The target was the DUF4279 domain-containing protein of Microbacterium hydrocarbonoxydans.

Target sequence: MNSSQPELTHTSRAYFRVTSSSMTLDEMIGVLGVAPSSGWSNGDRVTRGNGSFERVMTFSSWTLESPLGLDAPMHEKLESLYEPVLGLSWRLSGHDSLRCTLQLVQYFSEPGDLGFNLSNNWLSLLAAVGAEFDVDQYR

Starting binder, an 80-residue minibinder: MSGPSLEFVEYRDDDKTLIKVITIRSPDGKEHRIDLDELEDSMRFRVPFRDPTTGETLVLDIEISAIGDNRIRIGLRLVD

Modelled complex:
């Protein structure tokens, strides 16, 4: 018996994001005590490869992305983030300027049965840190 | 020590219409089913929430918004 699902055509990402309009990325790293997977500071400029100025960021971002590959099940990605984010919760306390988001991104190659479940533990943690839960779906 | 949970399901019915539903399950046994295609604005739900640290029963305020065609935002706030 083989439980493999070779017909799965969807990929996804999961990450926890902290943003601020008043702190730099380095300041956020200092508060959180953990280096991000990626981020930027308010005032950073994003340029194209030809050197064209594209935009100036108006907020700072600190992102911790699930290390699992794009084809890993969403529940495993969420499990991989739970303990790290739980460990940040006390550091986030008292910093009203920090906004937190648990972000899911789903990429569909075609419509099909697809879903996610956000457990009581995750709802509890997100509520405790004042985080939003946001899902982007691209087809 | 059951608490609330949230599930999103996207599927095709028998006539291949894409259906998008969020279900919020409350610890008191109530279930709120939201068809995202019928969501005009945001909707808000308040469900019992047991603080796992103190054991105190609070209220979890859940706000569901469909933003554009491809984004779902769920706001969560504890209310005294």
């Amino acid at each position: 018996m083989n439980s493999s699902q070779p017909e799965l055509t969807h990929t996804s990402r999961a990450y926890f994001r902290v943003t601020s309009s008043s702190m730099t990325l380095d300041e956020m790293i200092g508060v959180l005590g953990v280096a991000p997977s990626s981020g930027w500071s308010n005032g950073d400029r994003v340029t194209r490869g030809n050197g064209s100025f594209e935009r100036v960021m108006t907020f700072s971002s600190w992102t911790l992305e699930s290390p699992l590959g794009l084809d890993a099940p969403m529940h495993e990605k969420l499990e991989s983030l739970y303990e790290p984010v739980l460990g940040l919760s006390w550091r986030l306390s008292g910093h009203d300027s920090l906004r937190c988001t648990l972000q899911l991104v789903q990429y569909f190659s075609e419509p099909g049965d697809l879903g996610f479940n956000l457990s009581n533990n995750w709802l509890s943690l997100l509520a405790a840190v004042g985080a939003e839960f946001d899902v982007d779906q691209y087809r | 020590m059951s608490g609330p949970s949230l599930e999103f399901v996207e599927y095709r019915d028998d006539d291949k219409t894409l259906i998008k539903v969020i279900t919020i399950r409350s610890p008191d046994g109530k279930e709120h089913r939201i068809d995202l295609d019928e969501l005009e604005d945001s909707m808000r739900f308040r469900v019992p929430f047991r603080d796992p640290t103190t054991g105190e029963t609070l209220v979890l305020d859940i706000e569901i918004s469909a933003i554009g065609d491809n984004r779902i935002r769920i706001g969560l706030r504890l209310v005294d």

All structures and changes in binding described here were predicted, and none was measured.

The first candidate introduced L18N+R73Y into the starting binder. L18 had grazed target R139, and R73 had formed salt bridges with target E132 and D134. The pair was a large predicted loss for binding. No reliable bound structure emerged. Removing a positive charge beside acidic residues was a plausible cause, although the mutations were not separated.

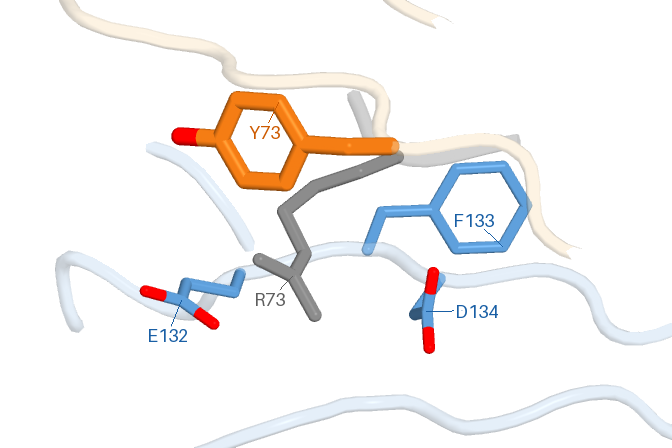
R73Y is shown near target E132, F133 and D134, with the old side chain in gray, the new one in orange and target residues in blue. Dashes in these pictures mark polar contacts in a single prediction; only those that persist from model to model count as bonds in the text.

In P4L+E10I+Y11E, the original P4 had lightly touched target S119, N120 and L123, E10 had rested against target L114, and Y11 had made no lasting contact. The computed outcome was a large loss of binding. This candidate also could not be placed reliably on the target, so no contacts could explain the result.

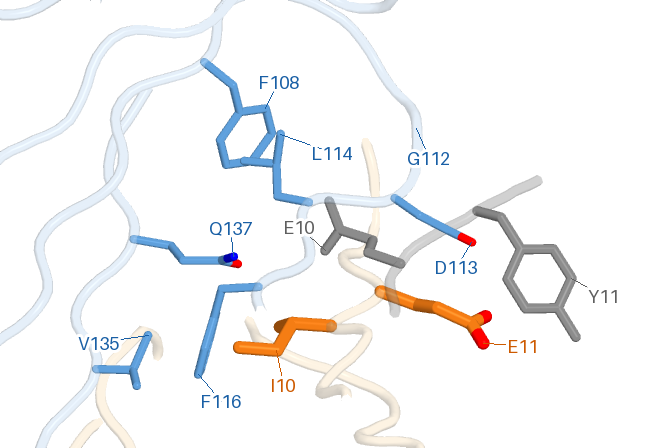
E10I and Y11E are shown with target F108, G112, D113, L114, F116, V135 and Q137.

K20R+R50F changed two binder strand residues, neither in steady contact with the target. The variant's affinity was estimated to be higher than that of the starting design, and it became the incumbent. R20 lay near the like-charged target R139, while F50 made no persistent contact. Binder I72 gained packing against target F116, and binder L6 lost a hydrogen bond to target N117. These contacts did not readily explain the gain.

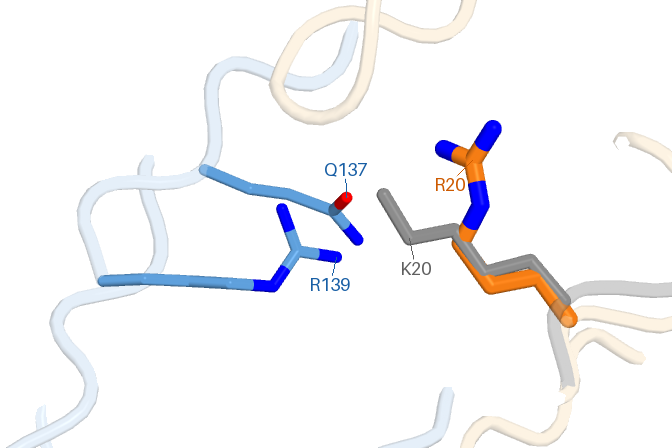
K20R is shown with target Q137 and R139.

The next candidate was F8Y+E10M+L18Q. In the incumbent, F8 had lain against target G115 and F116, pairing with the F116 backbone. E10 had packed and paired with target L114 and formed a salt bridge with target R139, which L18 only brushed. Predicted binding deteriorated sharply. Y8 and Q18 hydrogen-bonded to target Q137 and R139, respectively, while M10 touched target F108 and Q137. The new bonds apparently did not offset the loss of E10's salt bridge and backbone pairing.

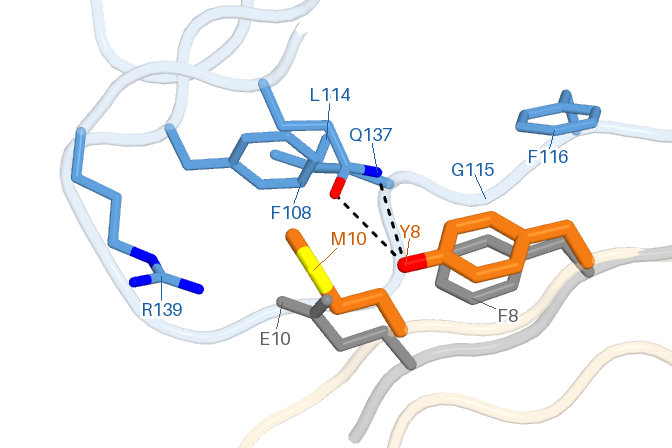
E10M and F8Y are shown with target F108, L114, G115, F116, Q137 and R139.

E10I was then tested alone, replacing the glutamate that engaged target L114 and R139. The incumbent was predicted to remain by far the better binder. I10 kept the backbone bond to L114 and packed against target F108, L114 and G115, but could not form the salt bridge. Binder P4 also lost its contacts with target N120 and L123. The charge at position 10 seemed to be worth more than added hydrophobic contact.

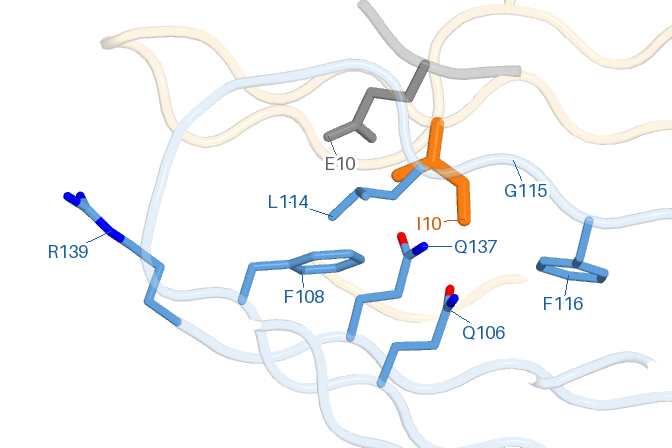
E10I is shown with target Q106, F108, L114, G115, F116, Q137 and R139.

S5V+E7N altered two lightly engaged residues of the binder's first strand: S5 near target L118, N120 and L123, and E7 near target F116 and N117. The combination was a large loss for modelled binding. V5 settled against N117 and N7 remained peripheral. Binder P4 lost its backbone bond to N120 and binder I72 its packing on F116, suggesting an indirect disturbance of the interface.

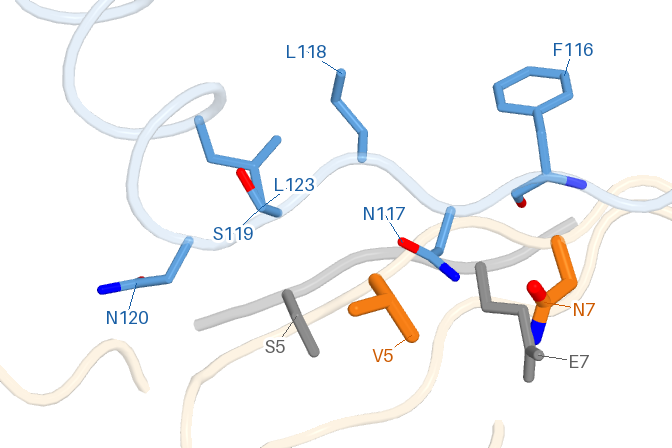
S5V and E7N are shown with target F116, N117, L118, S119, N120 and L123.

S5T+F8L+I72V combined a change at the marginal S5 with changes to F8 and I72. Both had packed against target F116, and their backbones had paired with target F116 and V135, respectively. The predicted outcome was a steep loss of binding. T5 stayed marginal and L8 retained its F116 contacts, but V72 only grazed target V135 and Q137. Smaller side chains may have underfilled the space around F116, though no single mutation could be blamed.

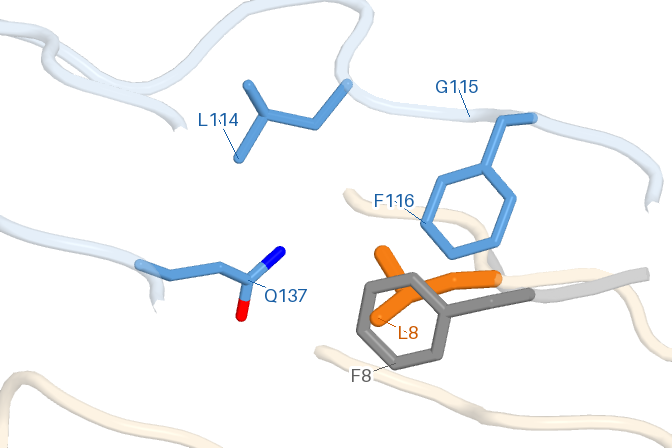
F8L is shown with target L114, G115, F116 and Q137.

In L6I+R71A+I74V, the original L6 had paired with the backbone of target L118, R71 had formed salt bridges with target D134 and D136, and I74 had paired and packed with target F133. Affinity was estimated to be far below the incumbent's. I6 and V74 preserved their backbone bonds, and I6 reached target L123, but A71 lost the salt bridges. Packing of binder I72 and L76 also diminished, so both charge and fit probably contributed.

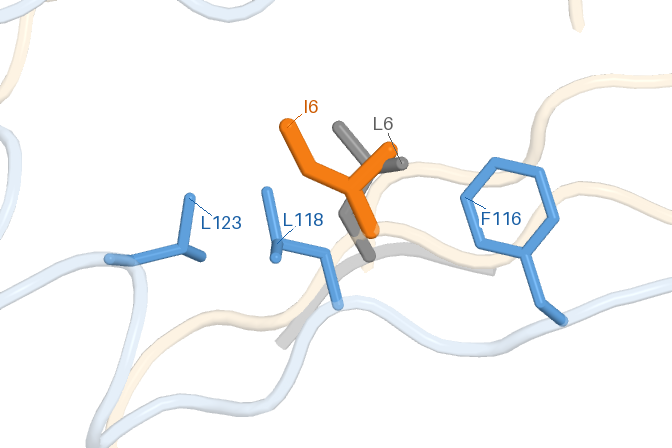
L6I is shown with target F116, L118 and L123.

L18M+R71M replaced the leucine bordering target R139 and the arginine that bridged target D134 and D136. For this variant, computed binding weakened. M18 remained at the margin, and M71 lay against both aspartates without complementing their charge. Binder E10 also lost its bonds to target L114 and R139. Either loss could have accounted for the decline.

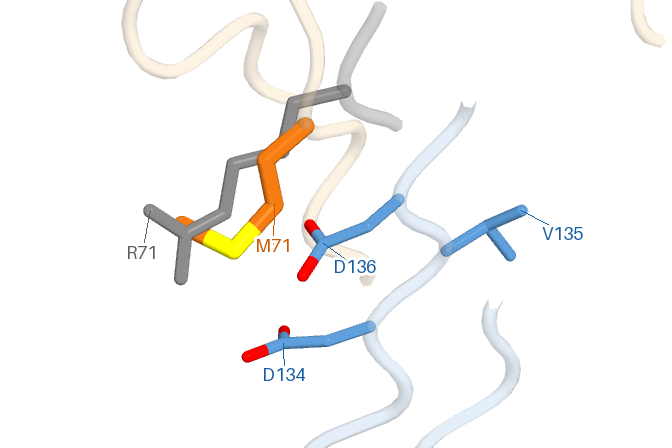
R71M is shown with target D134, V135 and D136.

L6F placed an aromatic ring at the binder residue that paired with the backbone of target L118. The incumbent was expected to bind much better than this candidate. F6 packed against L118, but the binder shifted, and the backbone bonds from its positions 4, 6, 8 and 10 disappeared. The ring was probably too bulky to let the first strand lie along the target.

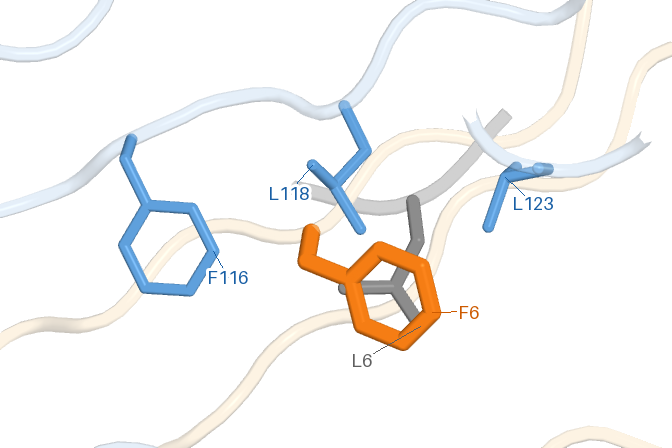
L6F is shown with target F116, L118 and L123.

E10L returned to the glutamate that contacted target L114 and R139. The mutation was a large predicted loss for binding. L10 kept the backbone pairing and packed against target L114 and F116, but the salt bridge was gone, as were binder P4's contacts with target N120 and L123. Its resemblance to E10I supported the inference that hydrophobic packing could not replace the acid here.

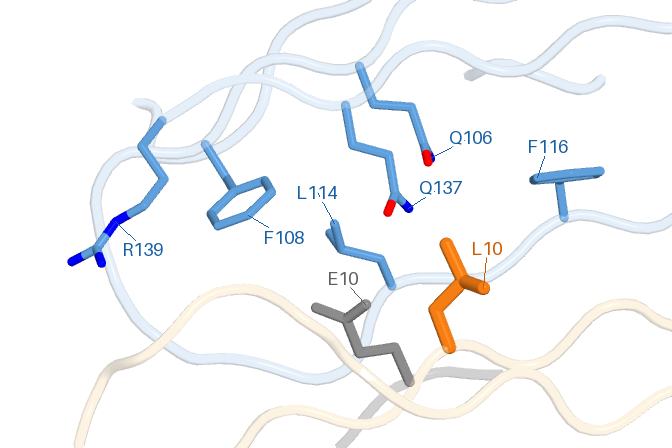
E10L is shown with target Q106, F108, L114, F116, Q137 and R139.

R71D reversed the charge of the binder residue that formed salt bridges with target D134 and D136. The modelled outcome was a loss of binding. D71 placed a negative charge beside both aspartates, presumably turning attraction into repulsion. The penalty was smaller than for L6I+R71A+I74V, suggesting that the earlier loss involved more than R71 alone.

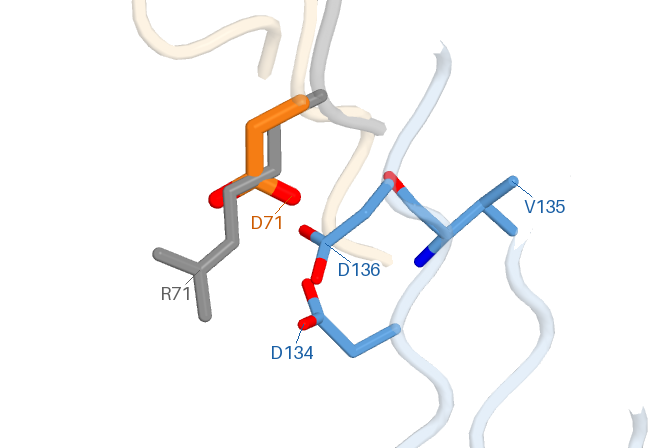
R71D is shown with target D134, V135 and D136.

R20K restored the starting lysine in place of the arginine near target R139. The variant's affinity was estimated to be lower than the incumbent's. K20 made no steady contact, binder E10 lost its bonds to target L114 and R139, and binder I72 no longer packed against target F116. Arginine thus appeared to have contributed to the earlier gain despite the nearby like charge, perhaps by holding neighboring binder residues in place.

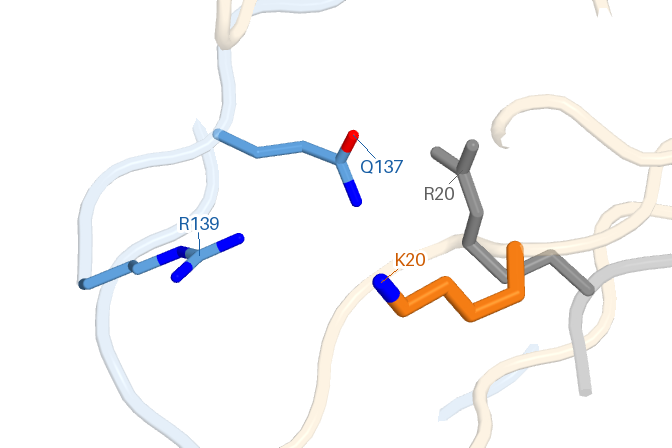
R20K is shown with target Q137 and R139.

S5T+L6V+E7D made conservative changes around the backbone bond between binder L6 and target L118, where S5 and E7 had made only glancing contacts. Predicted binding declined. V6 kept that bond and touched target L123, D7 lay against target N117, and T5 stayed peripheral. However, binder P4 lost its bond to target N120 and binder E10 its salt bridge, suggesting that the strand was sensitive to small changes.

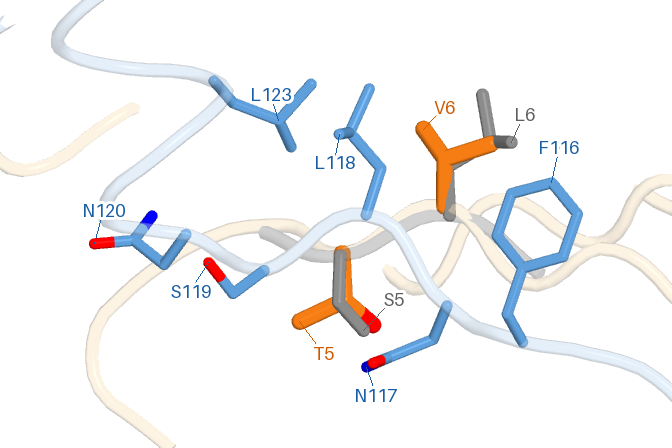
L6V and S5T are shown with target F116, N117, L118, S119, N120 and L123.

S5T+E10V+Y11E changed the marginal S5, the E10 that engaged target L114 and R139, and Y11, which had brushed target D113. The incumbent was predicted to stay well ahead as a binder. V10 retained neither the backbone bond nor the salt bridge, while T5 and E11 made only faint contacts. Binder I19 newly engaged target Q137, apparently without compensating. The result was consistent with the other replacements of E10.

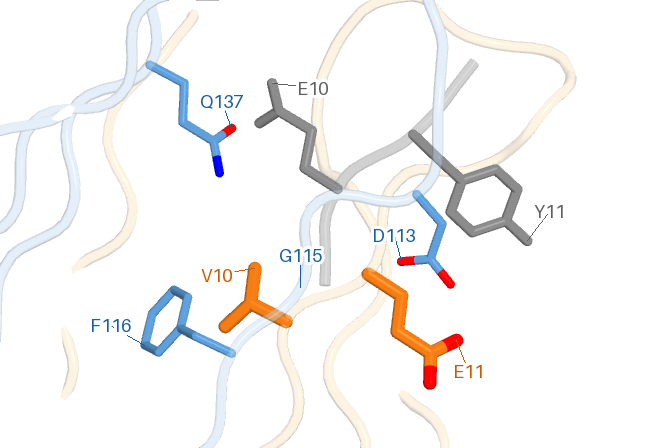
E10V and Y11E are shown with target D113, G115, F116 and Q137, with the old binder laid onto the new pose.

P4L, on its own, replaced a binder loop proline that had bonded to the backbone of target N120 and packed against target L123. It was a predicted gain for binding and became the incumbent. L4 kept both contacts and added hydrogen bonding to N120 through its backbone, while binder L6 gained packing against L123. Unlike proline, leucine has a backbone NH to donate, which may explain the improvement. The loss with P4L+E10I+Y11E therefore probably came from the other mutations.

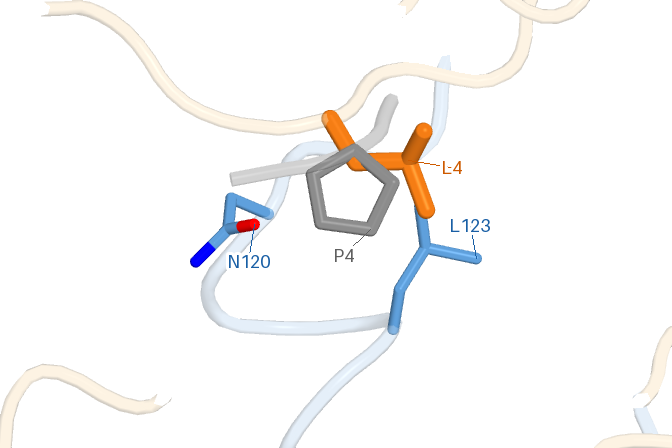
P4L is shown with target N120 and L123.

L4H+P52I+T53F changed three binder loop residues. L4 had engaged target N120 and L123, P52 had grazed N120, and T53 had made no lasting contact. The computed outcome was a gain in binding, and all three were carried forward. H4 kept the backbone bonds to N120 but gave up the L123 packing. I52 lay against target N121 and S124, and F53 against target L86, S124, L125 and A128. This added coverage of the target's helices was the likeliest benefit, although no mutation was isolated.

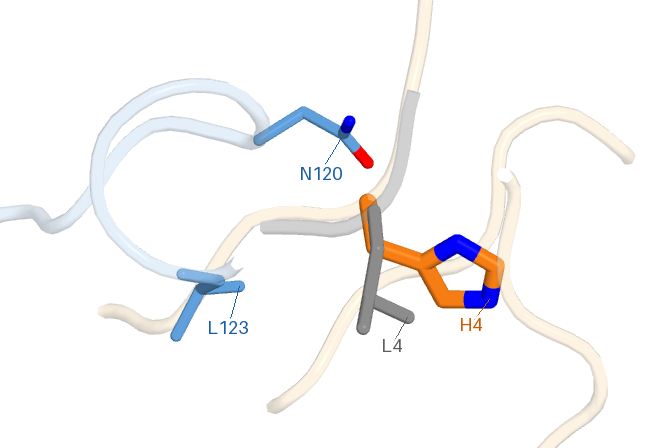
L4H is shown with target N120 and L123.

In H4L+F49I+I72R, the incumbent's H4 had bonded to target N120, F49 had packed against target N120, L123 and S124, and I72 had paired with target V135. Affinity was estimated to fall far below the incumbent's. I49 retained only L123, and R72 moved to target Q137. The binder shifted, with L4 now pairing with target L118 and L6 with target F116. Because L4 had previously supported the original alignment, the smaller residue at 49 or the charge at 72 was the more likely cause.

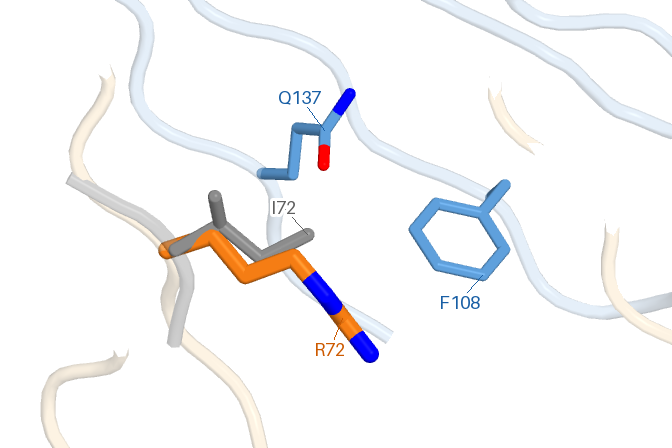
I72R is shown with target F108 and Q137, with the old binder laid onto the new pose.

H4L+S5V+E7Q altered the histidine bonded to target N120, together with S5 and E7, which had both lightly touched target N117. Predicted binding deteriorated greatly. V5 lay against N117 and Q7 grazed target D113 and G115. The first strand again slipped by two residues, pairing L4 with target L118 and L6 with target F116. As with S5V+E7N, changing these peripheral residues may have destabilized the strand's alignment.

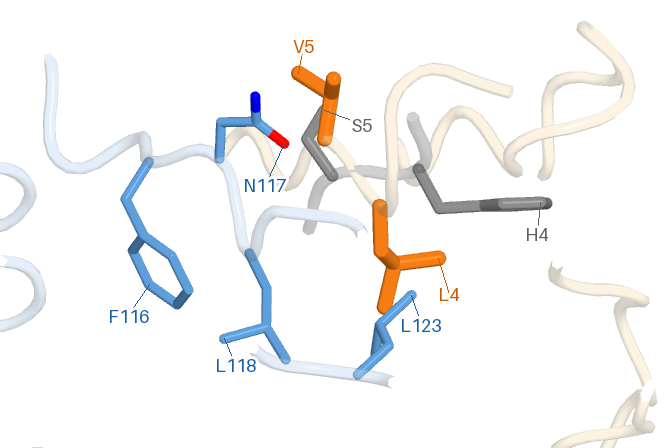
H4L and S5V are shown with target F116, N117, L118 and L123, with the old binder laid onto the new pose.

The best design overall carried P4H+K20R+R50F+P52I+T53F relative to the start. It was predicted to bind far better than the starting binder, with a confidently modelled interface.

Final sequence: MSGHSLEFVEYRDDDKTLIRVITIRSPDGKEHRIDLDELEDSMRFRVPFFDIFTGETLVLDIEISAIGDNRIRIGLRLVD

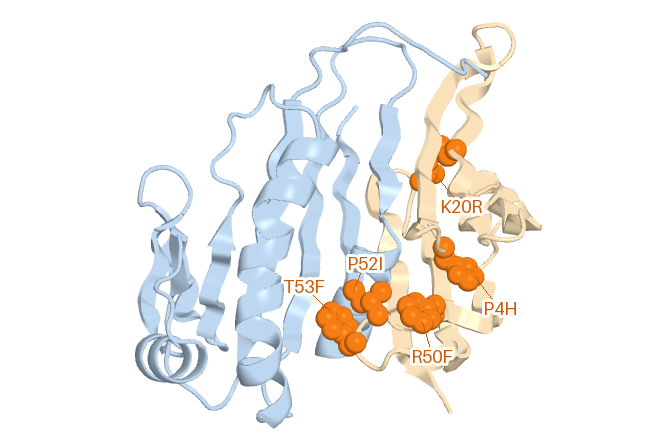
The final complex is shown with the target in pale blue, the binder in pale orange and the side chains that differ from the start as orange spheres.

Overall, the predictions favored a binder that paired a strand with each of two target strands. Binder positions 4, 6, 8 and 10 bonded to the backbones of target N120, L118, F116 and L114, while positions 70, 72 and 74 paired with target Q137, V135 and F133. Position 4 suited a residue with a free backbone NH, such as leucine or histidine. The preferred hydrophobic side chains were leucine at 6, phenylalanine at 8 and isoleucine at 72 and 74, although only position 6 was varied alone. Binder F49, I52, F53, L76 and L78 covered the target's helical surface around L86 and N120 to A128.

The favored charges were glutamate at binder position 10, facing target R139, and arginine at 71 and, less certainly, 73, facing target E132, D134 and D136. Arginine was also preferred to lysine at 20, apparently for indirect reasons. The predictions argued against hydrophobic replacements for E10, an aromatic ring at 6 and removal of the positive charge at 71. With the weaker support of combined mutations, they also disfavored shrinking the hydrophobic residues of the interface or altering S5 and E7.